Client: The target is a C2H2-type domain-containing protein from Pieridae: MIPALRRPKVLTSNNSPIKFMILTLKNGKKLVVSSDSFHSIMNIEHKYNCMVCKTEFDFDDEHKANHKKLETHKQKLTLYPHKEDFEENLIRQLDTETCYCTICGVSLSTHSLMRHLSAGVHKMELIKAKNRAYTYKPLE

The starting minibinder is: GDVEELKRLLPGFSPSDLHPDHQMNLSDYVPDKVRSKLPEDARLLRFRKEGGEWYAKLYNRNGNLLEKMPLSRFIEIVKEAKEAQ

Computed backbone of the complex, before any changes:
Amino acid sequence: MIPALRRPKVLTSNNSPIKFMILTLKNGKKLVVSSDSFHSIMNIEHKYNCMVCKTEFDFDDEHKANHKKLETHKQKLTLYPHKEDFEENLIRQLDTETCYCTICGVSLSTHSLMRHLSAGVHKMELIKAKNRAYTYKPLE
Amino acid sequence: GDVEELKRLLPGFSPSDLHPDHQMNLSDYVPDKVRSKLPEDARLLRFRKEGGEWYAKLYNRNGNLLEKMPLSRFIEIVKEAKEAQ
Repeated sequence: MIPALRRPKVLTSNNSPIKFMILTLKNGKKLVVSSDSFHSIMNIEHKYNCMVCKTEFDFDDEHKANHKKLETHKQKLTLYPHKEDFEENLIRQLDTETCYCTICGVSLSTHSLMRHLSAGVHKMELIKAKNRAYTYKPLE
Repeated sequence: GDVEELKRLLPGFSPSDLHPDHQMNLSDYVPDKVRSKLPEDARLLRFRKEGGEWYAKLYNRNGNLLEKMPLSRFIEIVKEAKEAQ
């Protein structure tokens, strides 16, 4: 599986409740997505779920931050990279039936992926990720 | 049954869409502009089998549960959305 990204970088803003990451595609283009989305962490009914690790943990910022730092989590992220074939759409293939879309922060059927990619909401979220890249700079 | 009905209503629907690990954009199933019977801030959708019955669960963007309905009720809403278009 060929990774879509160069090394991701964290963005920090004192005035934003959402932590962002700047991602650079192999062609040099940049996208900005939430850190939670990059880490495949979703809030489901007041519990955090990490989709690459297939684990659930308490809904609090400290547990989430600690999970993002775990070596096992980092290994899972590299095991399920964003596939180059989907380019800026930022799709991880988690197994034969399940994809994760980092642009939307959702998990969906591999069979339904093309319907999702052509949907208005996905396209709008992709535009937002591109527009953020014009206004944010990576931390050094 | 309900799975076959969804397959007829949504070209490209797969039984794997019912996978319990999937949390999807609601708009992939019901366009935003025709959703008069859904919570206004509903954005995410899961399908779950609970107590032997299938449910559609709707969430806001933050992942908080807004509504749980029988799958048959969700199918009616999909039908209404398609007929309104």

Consultant: All structures and binding changes here come from a model's predictions for each variant, not from measurements.

Client: Does L10E with H22T in the binder weaken or strengthen binding?

Consultant: It weakens predicted binding, so the starting design remains the parent. Binder loop residue H22 hydrogen-bonds to target T98 and rests against target S107, L108 and S109, whereas T22 reaches only L108. E10 loses L10's faint contact with target R115, and a hydrogen bond to target S109 passes from binder S16 to D17. Threonine may engage this strand too little, though either substitution could be responsible.

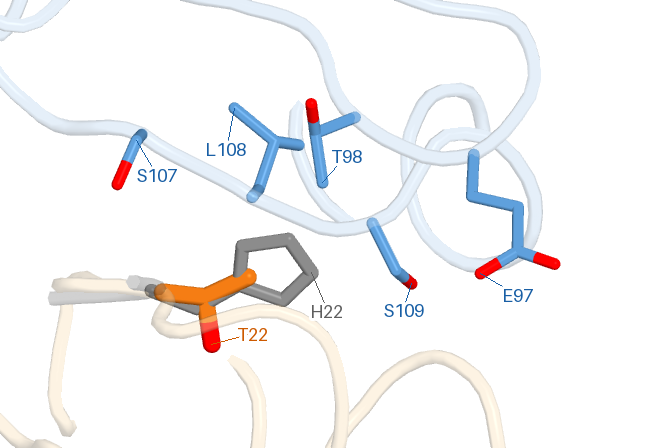
H22T beside target T98 and S107 to S109, with the old side chain gray, the new one orange and target residues blue. In every panel, a dashed line is a polar contact in that particular model; the text counts only contacts that most of the models share.

Client: Should M24L with D32G and L65A be avoided?

Consultant: Yes, predicted binding drops sharply, and the model cannot place the binder reliably. In the parent, M24 in the first strand lies against target L108, loop residue L65 against target E45, and D32 grazes target V121. Leucine branches where methionine is flexible, alanine shortens the reach, and glycine can loosen the helix holding position 32. Any of these might contribute.

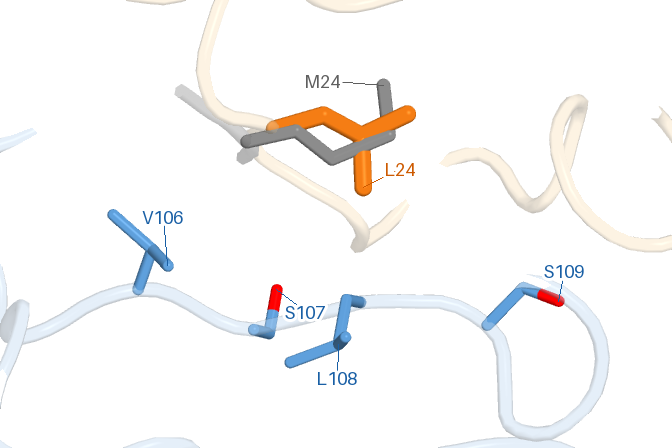
M24L beside target V106 to S109.

Client: If the H22N, Y29F mutant were made, would it lose grip?

Consultant: No, its grip is predicted to tighten, and it becomes the parent. N22 gives up target T98 but sits against target S107 and L108, hydrogen-bonding to the L108 backbone. A compact amide plausibly suits that exposed strand edge. F29 only brushes target R115, as Y29 does, but its contribution cannot be separated.

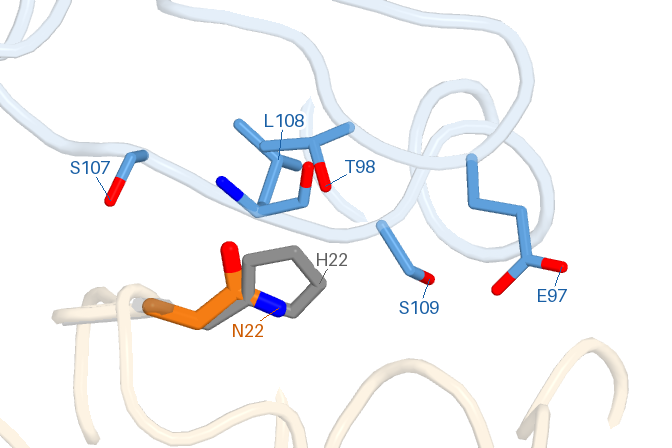
H22N with target E97, T98 and S107 to S109.

Client: True or false: N22F with Q23H would cost the binder some binding.

Consultant: True, the model predicts a large loss. F22 covers target T98 and S107 to S109, but its side chain cannot hydrogen-bond. H23, in the first strand, keeps the backbone pairing with target S107 and adds target I44 to its M42 contact. Elsewhere, binder Y59 replaces R46 against I44, and binder D17 loses its salt bridge to target R115. Extra packing seems not to repay the lost polar contacts.

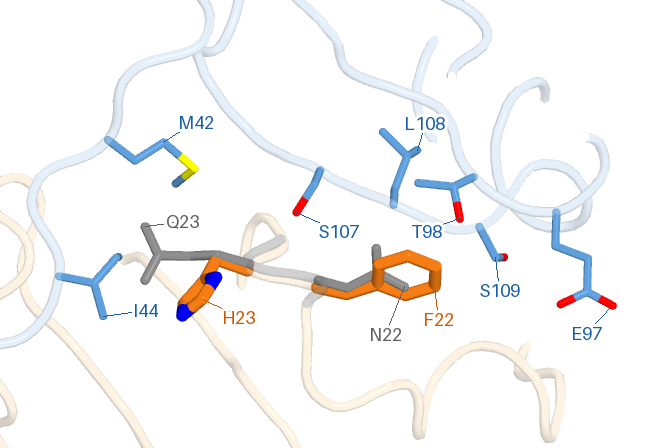
N22F and Q23H with target M42, I44, T98 and S107 to S109.

Client: Is S14N with D17S a neutral change?

Consultant: No, it is predicted to be highly detrimental, leaving no dependable complex. In the parent's loop, S14 touches target H111, while D17 hydrogen-bonds to target S112 and pairs with R115. Serine lacks the charge for that pairing, a plausible cause, although S14N may matter too.

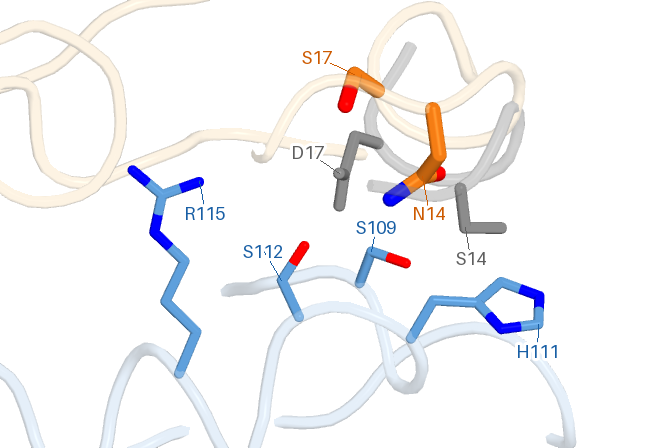
S14N and D17S near target S109, H111, S112 and R115.

Client: Does P11Q with G12L weaken or strengthen binding?

Consultant: It weakens it in the model. Binder P11's backbone hydrogen-bonds to target R115, but Q11 has no lasting contact. G12 skims target H111, S112 and R115, and L12 only the last. Proline's rigidity and glycine's freedom may together shape this loop against the target helix.

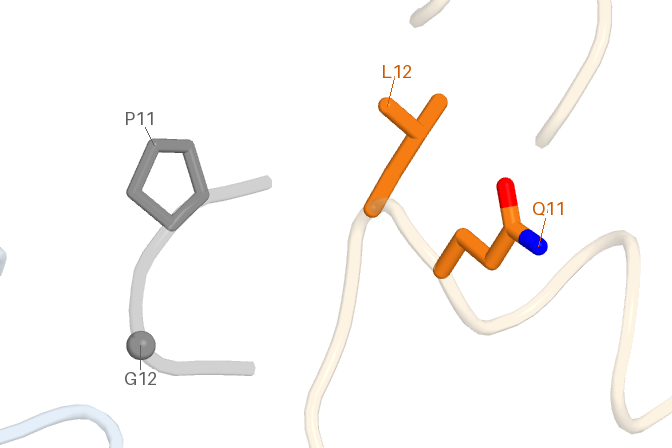
P11Q and G12L, with the old binder laid onto the new pose and no target residue close enough to draw.

Client: Should D17E with Q23L and N62D be avoided?

Consultant: Yes, computed binding falls steeply, and the binder's placement becomes uncertain. E17 keeps the charge that pairs with target R115 but lengthens its reach. L23 removes the amide beside target M42 and S107. D62 adds a charge to the loop that hydrogen-bonds through a backbone contact with target N43. The blame cannot be divided.

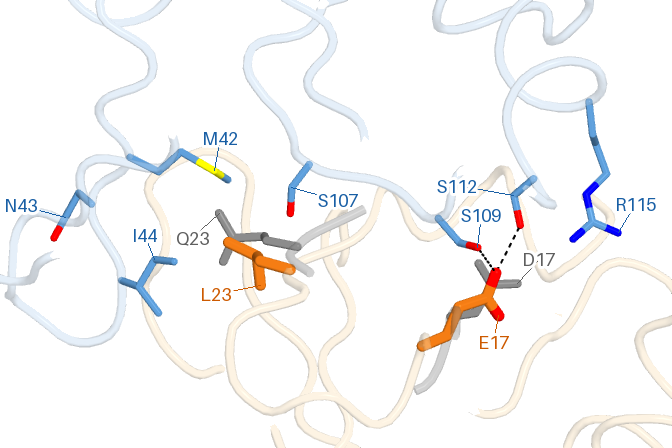
D17E and Q23L with target M42 to I44, S107, S109, S112 and R115.

Client: Would a D21M, Q23D mutant lose grip?

Consultant: Yes, its predicted grip loosens greatly, with no trustworthy arrangement to inspect. Binder loop residue D21 forms a salt bridge with target K54, which methionine cannot. Aspartate at 23 is a poor strand former and would bring charge near hydrophobic target M42, so it may disturb the pairing with target S107.

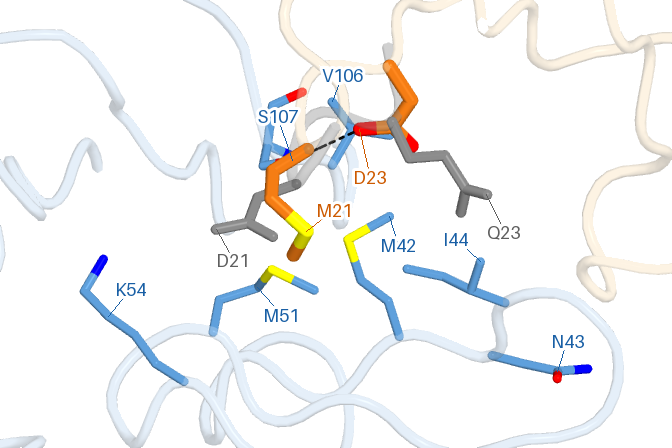
D21M and Q23D near target M42, I44, M51, K54 and S107.

Client: True or false: F13M with S27P would cost binding.

Consultant: True, much of the predicted binding goes, and no clear docking emerges. Binder F13 only grazes target R115, while S27 rests on target V121. Proline could bend that loop, and removing the phenyl ring could unsettle the binder's own packing, but both ideas are conjecture.

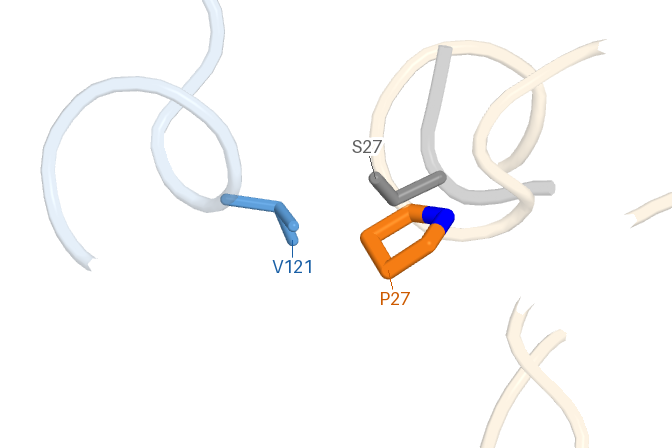
S27P beside target V121.

Client: Is D17Y with D21E and N22Q neutral?

Consultant: No, the model finds it severely detrimental and settles on no reliable complex. Y17 removes the charge facing target R115. E21 and Q22 preserve their chemistry but lengthen side chains that meet target K54 and the L108 backbone, respectively. Reach may matter here alongside charge.

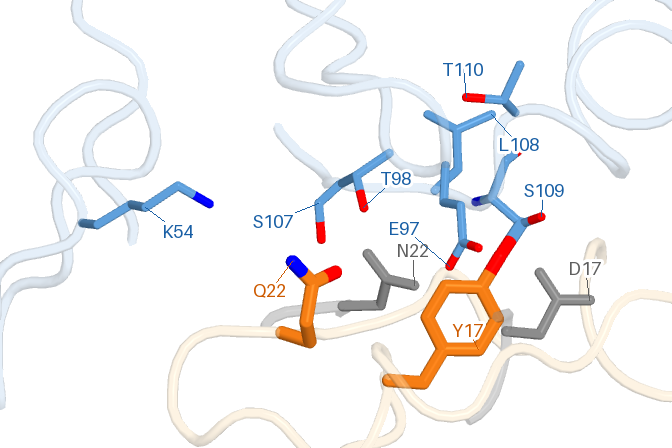
D17Y and N22Q near target K54, T98 and S107 to T110.

Client: Does H19N with D21Q and Q23Y weaken or strengthen binding?

Consultant: It strengthens predicted binding, and this mutant becomes the parent. Y23 keeps the pairing with target S107 and spans target M42 and I44, a hydrophobic patch that plausibly suits its broad ring. H23 also reaches both, so those contacts alone are no guarantee. Q21 gives up the target K54 salt bridge, and N19 newly brushes target T98. Binder Y59 and L65 gain packing on target I44 and E45, respectively, while S27 and R46 lose theirs. The substitutions share the credit.

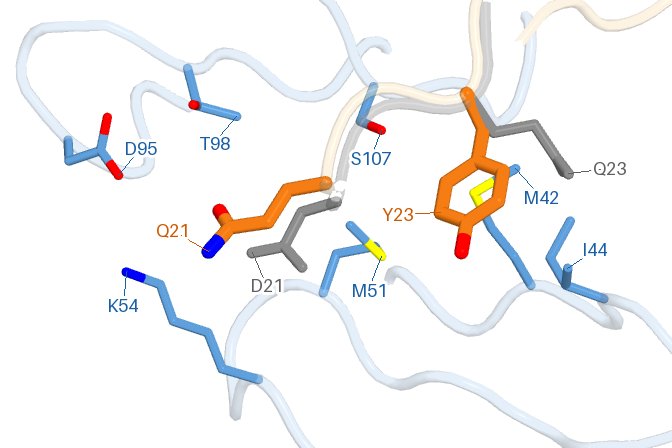
D21Q and Q23Y with target M42, I44, M51, K54, T98 and S107.

Client: Should S16L with Q21Y be avoided?

Consultant: Yes, expected binding drops heavily. Binder L16 skims target S109 and H111 like S16, and now E97 too. Y21 retains the backbone hydrogen bond with target S107. Binder N19 gains a hydrogen bond to target T98, while P11 loses its own to target R115. These modest shifts do not explain so large a fall.

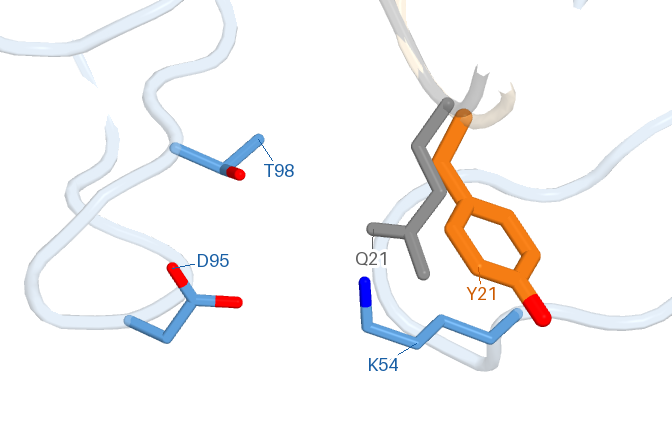
Q21Y near target K54, D95 and T98.

Client: Would an S16F, M24F, N25V mutant lose grip?

Consultant: Yes, its modelled grip loosens drastically, and its position is left unresolved. F24 puts a rigid ring where methionine meets target L108. F16 adds bulk near target H111, and V25 replaces a strand amide lying loosely by target C104, V106, H116 and V121. Crowding is one possible cause.

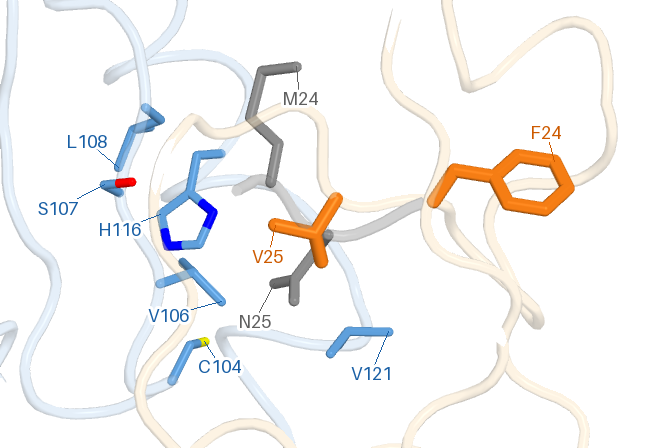
M24F and N25V laid onto the earlier design's pose, near target C104, V106, L108, H116 and V121.

Client: True or false: D17S with M24H would cost binding.

Consultant: True, the predicted loss is large. Binder D17 hydrogen-bonds to target S109 and S112 and pairs with R115, and M24 covers target L108. Neither replacement holds any stable contact. Binder P11 and N62 also lose hydrogen bonds to target R115 and N43. Removing charged and hydrophobic anchors together probably unseats the interface.

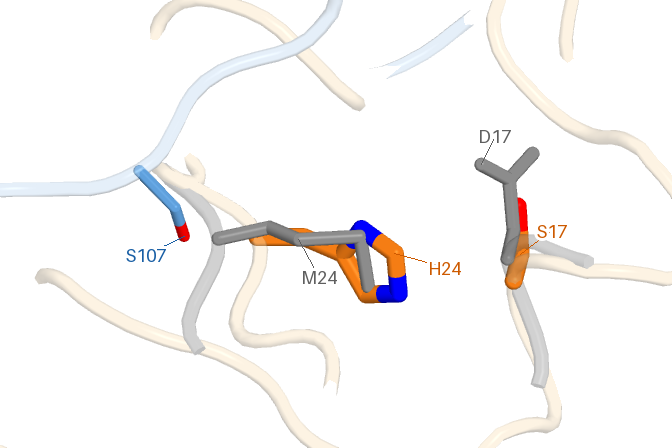
D17S and M24H with target S107, the old binder laid onto the new pose.

Client: Is K33S with L44R neutral?

Consultant: No, it is predicted to be beneficial, and becomes the parent. Binder L44, in the second strand, merely grazes target M42, I44 and V106. R44 lies along V106 and hydrogen-bonds to the target C104 backbone, making use of both arginine's long stem and its polar tip. Binder R61 gains a salt bridge with target E125 and R46 regains target I44, though P11 loses its bond to target R115. Helix position 33 makes no lasting contact either way, so R44 is the likelier contributor.

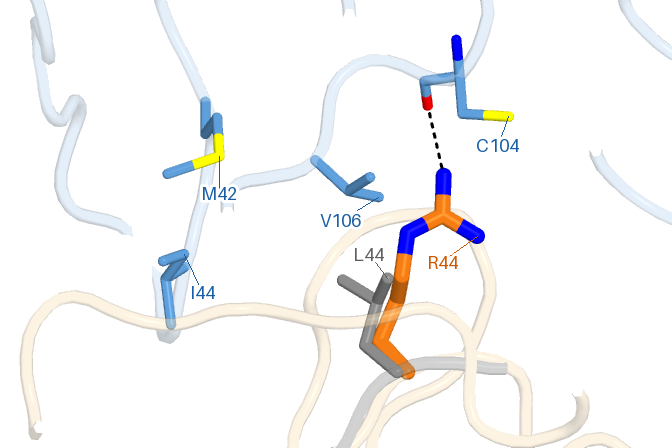
L44R with target M42, I44, C104 and V106.

Client: Does M24R with L65Y weaken or strengthen binding?

Consultant: It greatly weakens predicted binding, with no credible docking. R24 would bring charge to hydrophobic target L108, and Y65 a larger ring to target E45. Methionine may simply fit best at 24, though its replacement always comes with other substitutions.

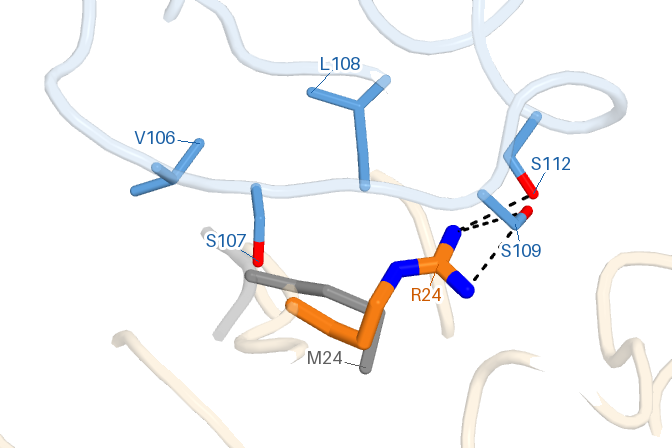
M24R near target V106 to S109 and S112.

Client: Should Q21L with R46W be avoided?

Consultant: Yes, computed binding drops, so the parent stays. L21 adds packing on target M51 and K54, and W46, in the second strand, rests on target I44 as R46 does. Binder N19 gains a hydrogen bond to target T98, but D17 loses its salt bridge to target R115, which may outweigh the added packing.

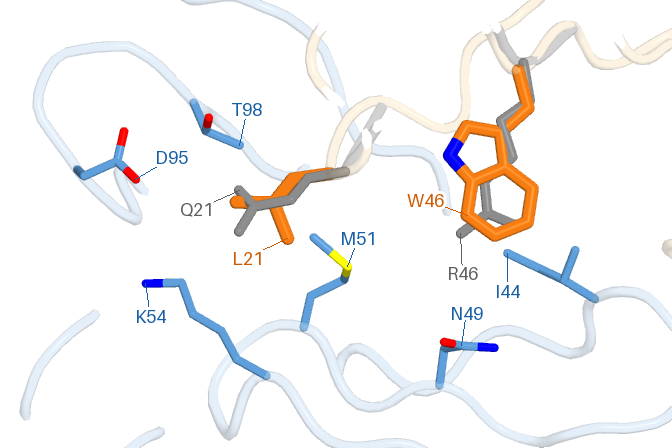
Q21L and R46W near target I44, N49, M51, K54, D95 and T98.

Client: Which design is best overall?

Consultant: The K33S, L44R mutant, which also carries H19N, D21Q, H22N, Q23Y and Y29F. It is predicted to bind far better than the start, with a confidently modelled interface: GDVEELKRLLPGFSPSDLNPQNYMNLSDFVPDSVRSKLPEDARRLRFRKEGGEWYAKLYNRNGNLLEKMPLSRFIEIVKEAKEAQ

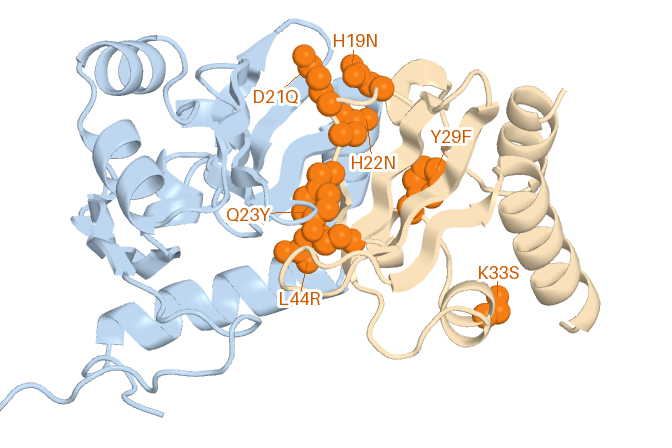
The final complex, target pale blue and binder pale orange, with side chains that differ from the start as orange spheres.

Client: What does this target want from a binder?

Consultant: The predictions favor a strand paired with target S107, with binder Y23 over target M42 and I44, and compact N22 and flexible M24 against target L108. They favor short, acidic D17 at target S109, S112 and R115, and long R44 reaching target V106 and the C104 backbone. Around these, binder D28 holds target H116, K57 and Y59 engage target E45, and R61 pairs with target E125 despite nearby K128. The salt bridge to target K54 appears dispensable.

They disfavor replacing binder D17 or M24, bulky hydrophobic residues at 16 and 21, and disturbing P11 and G12. Because every mutant combines substitutions, each single-position preference remains an inference.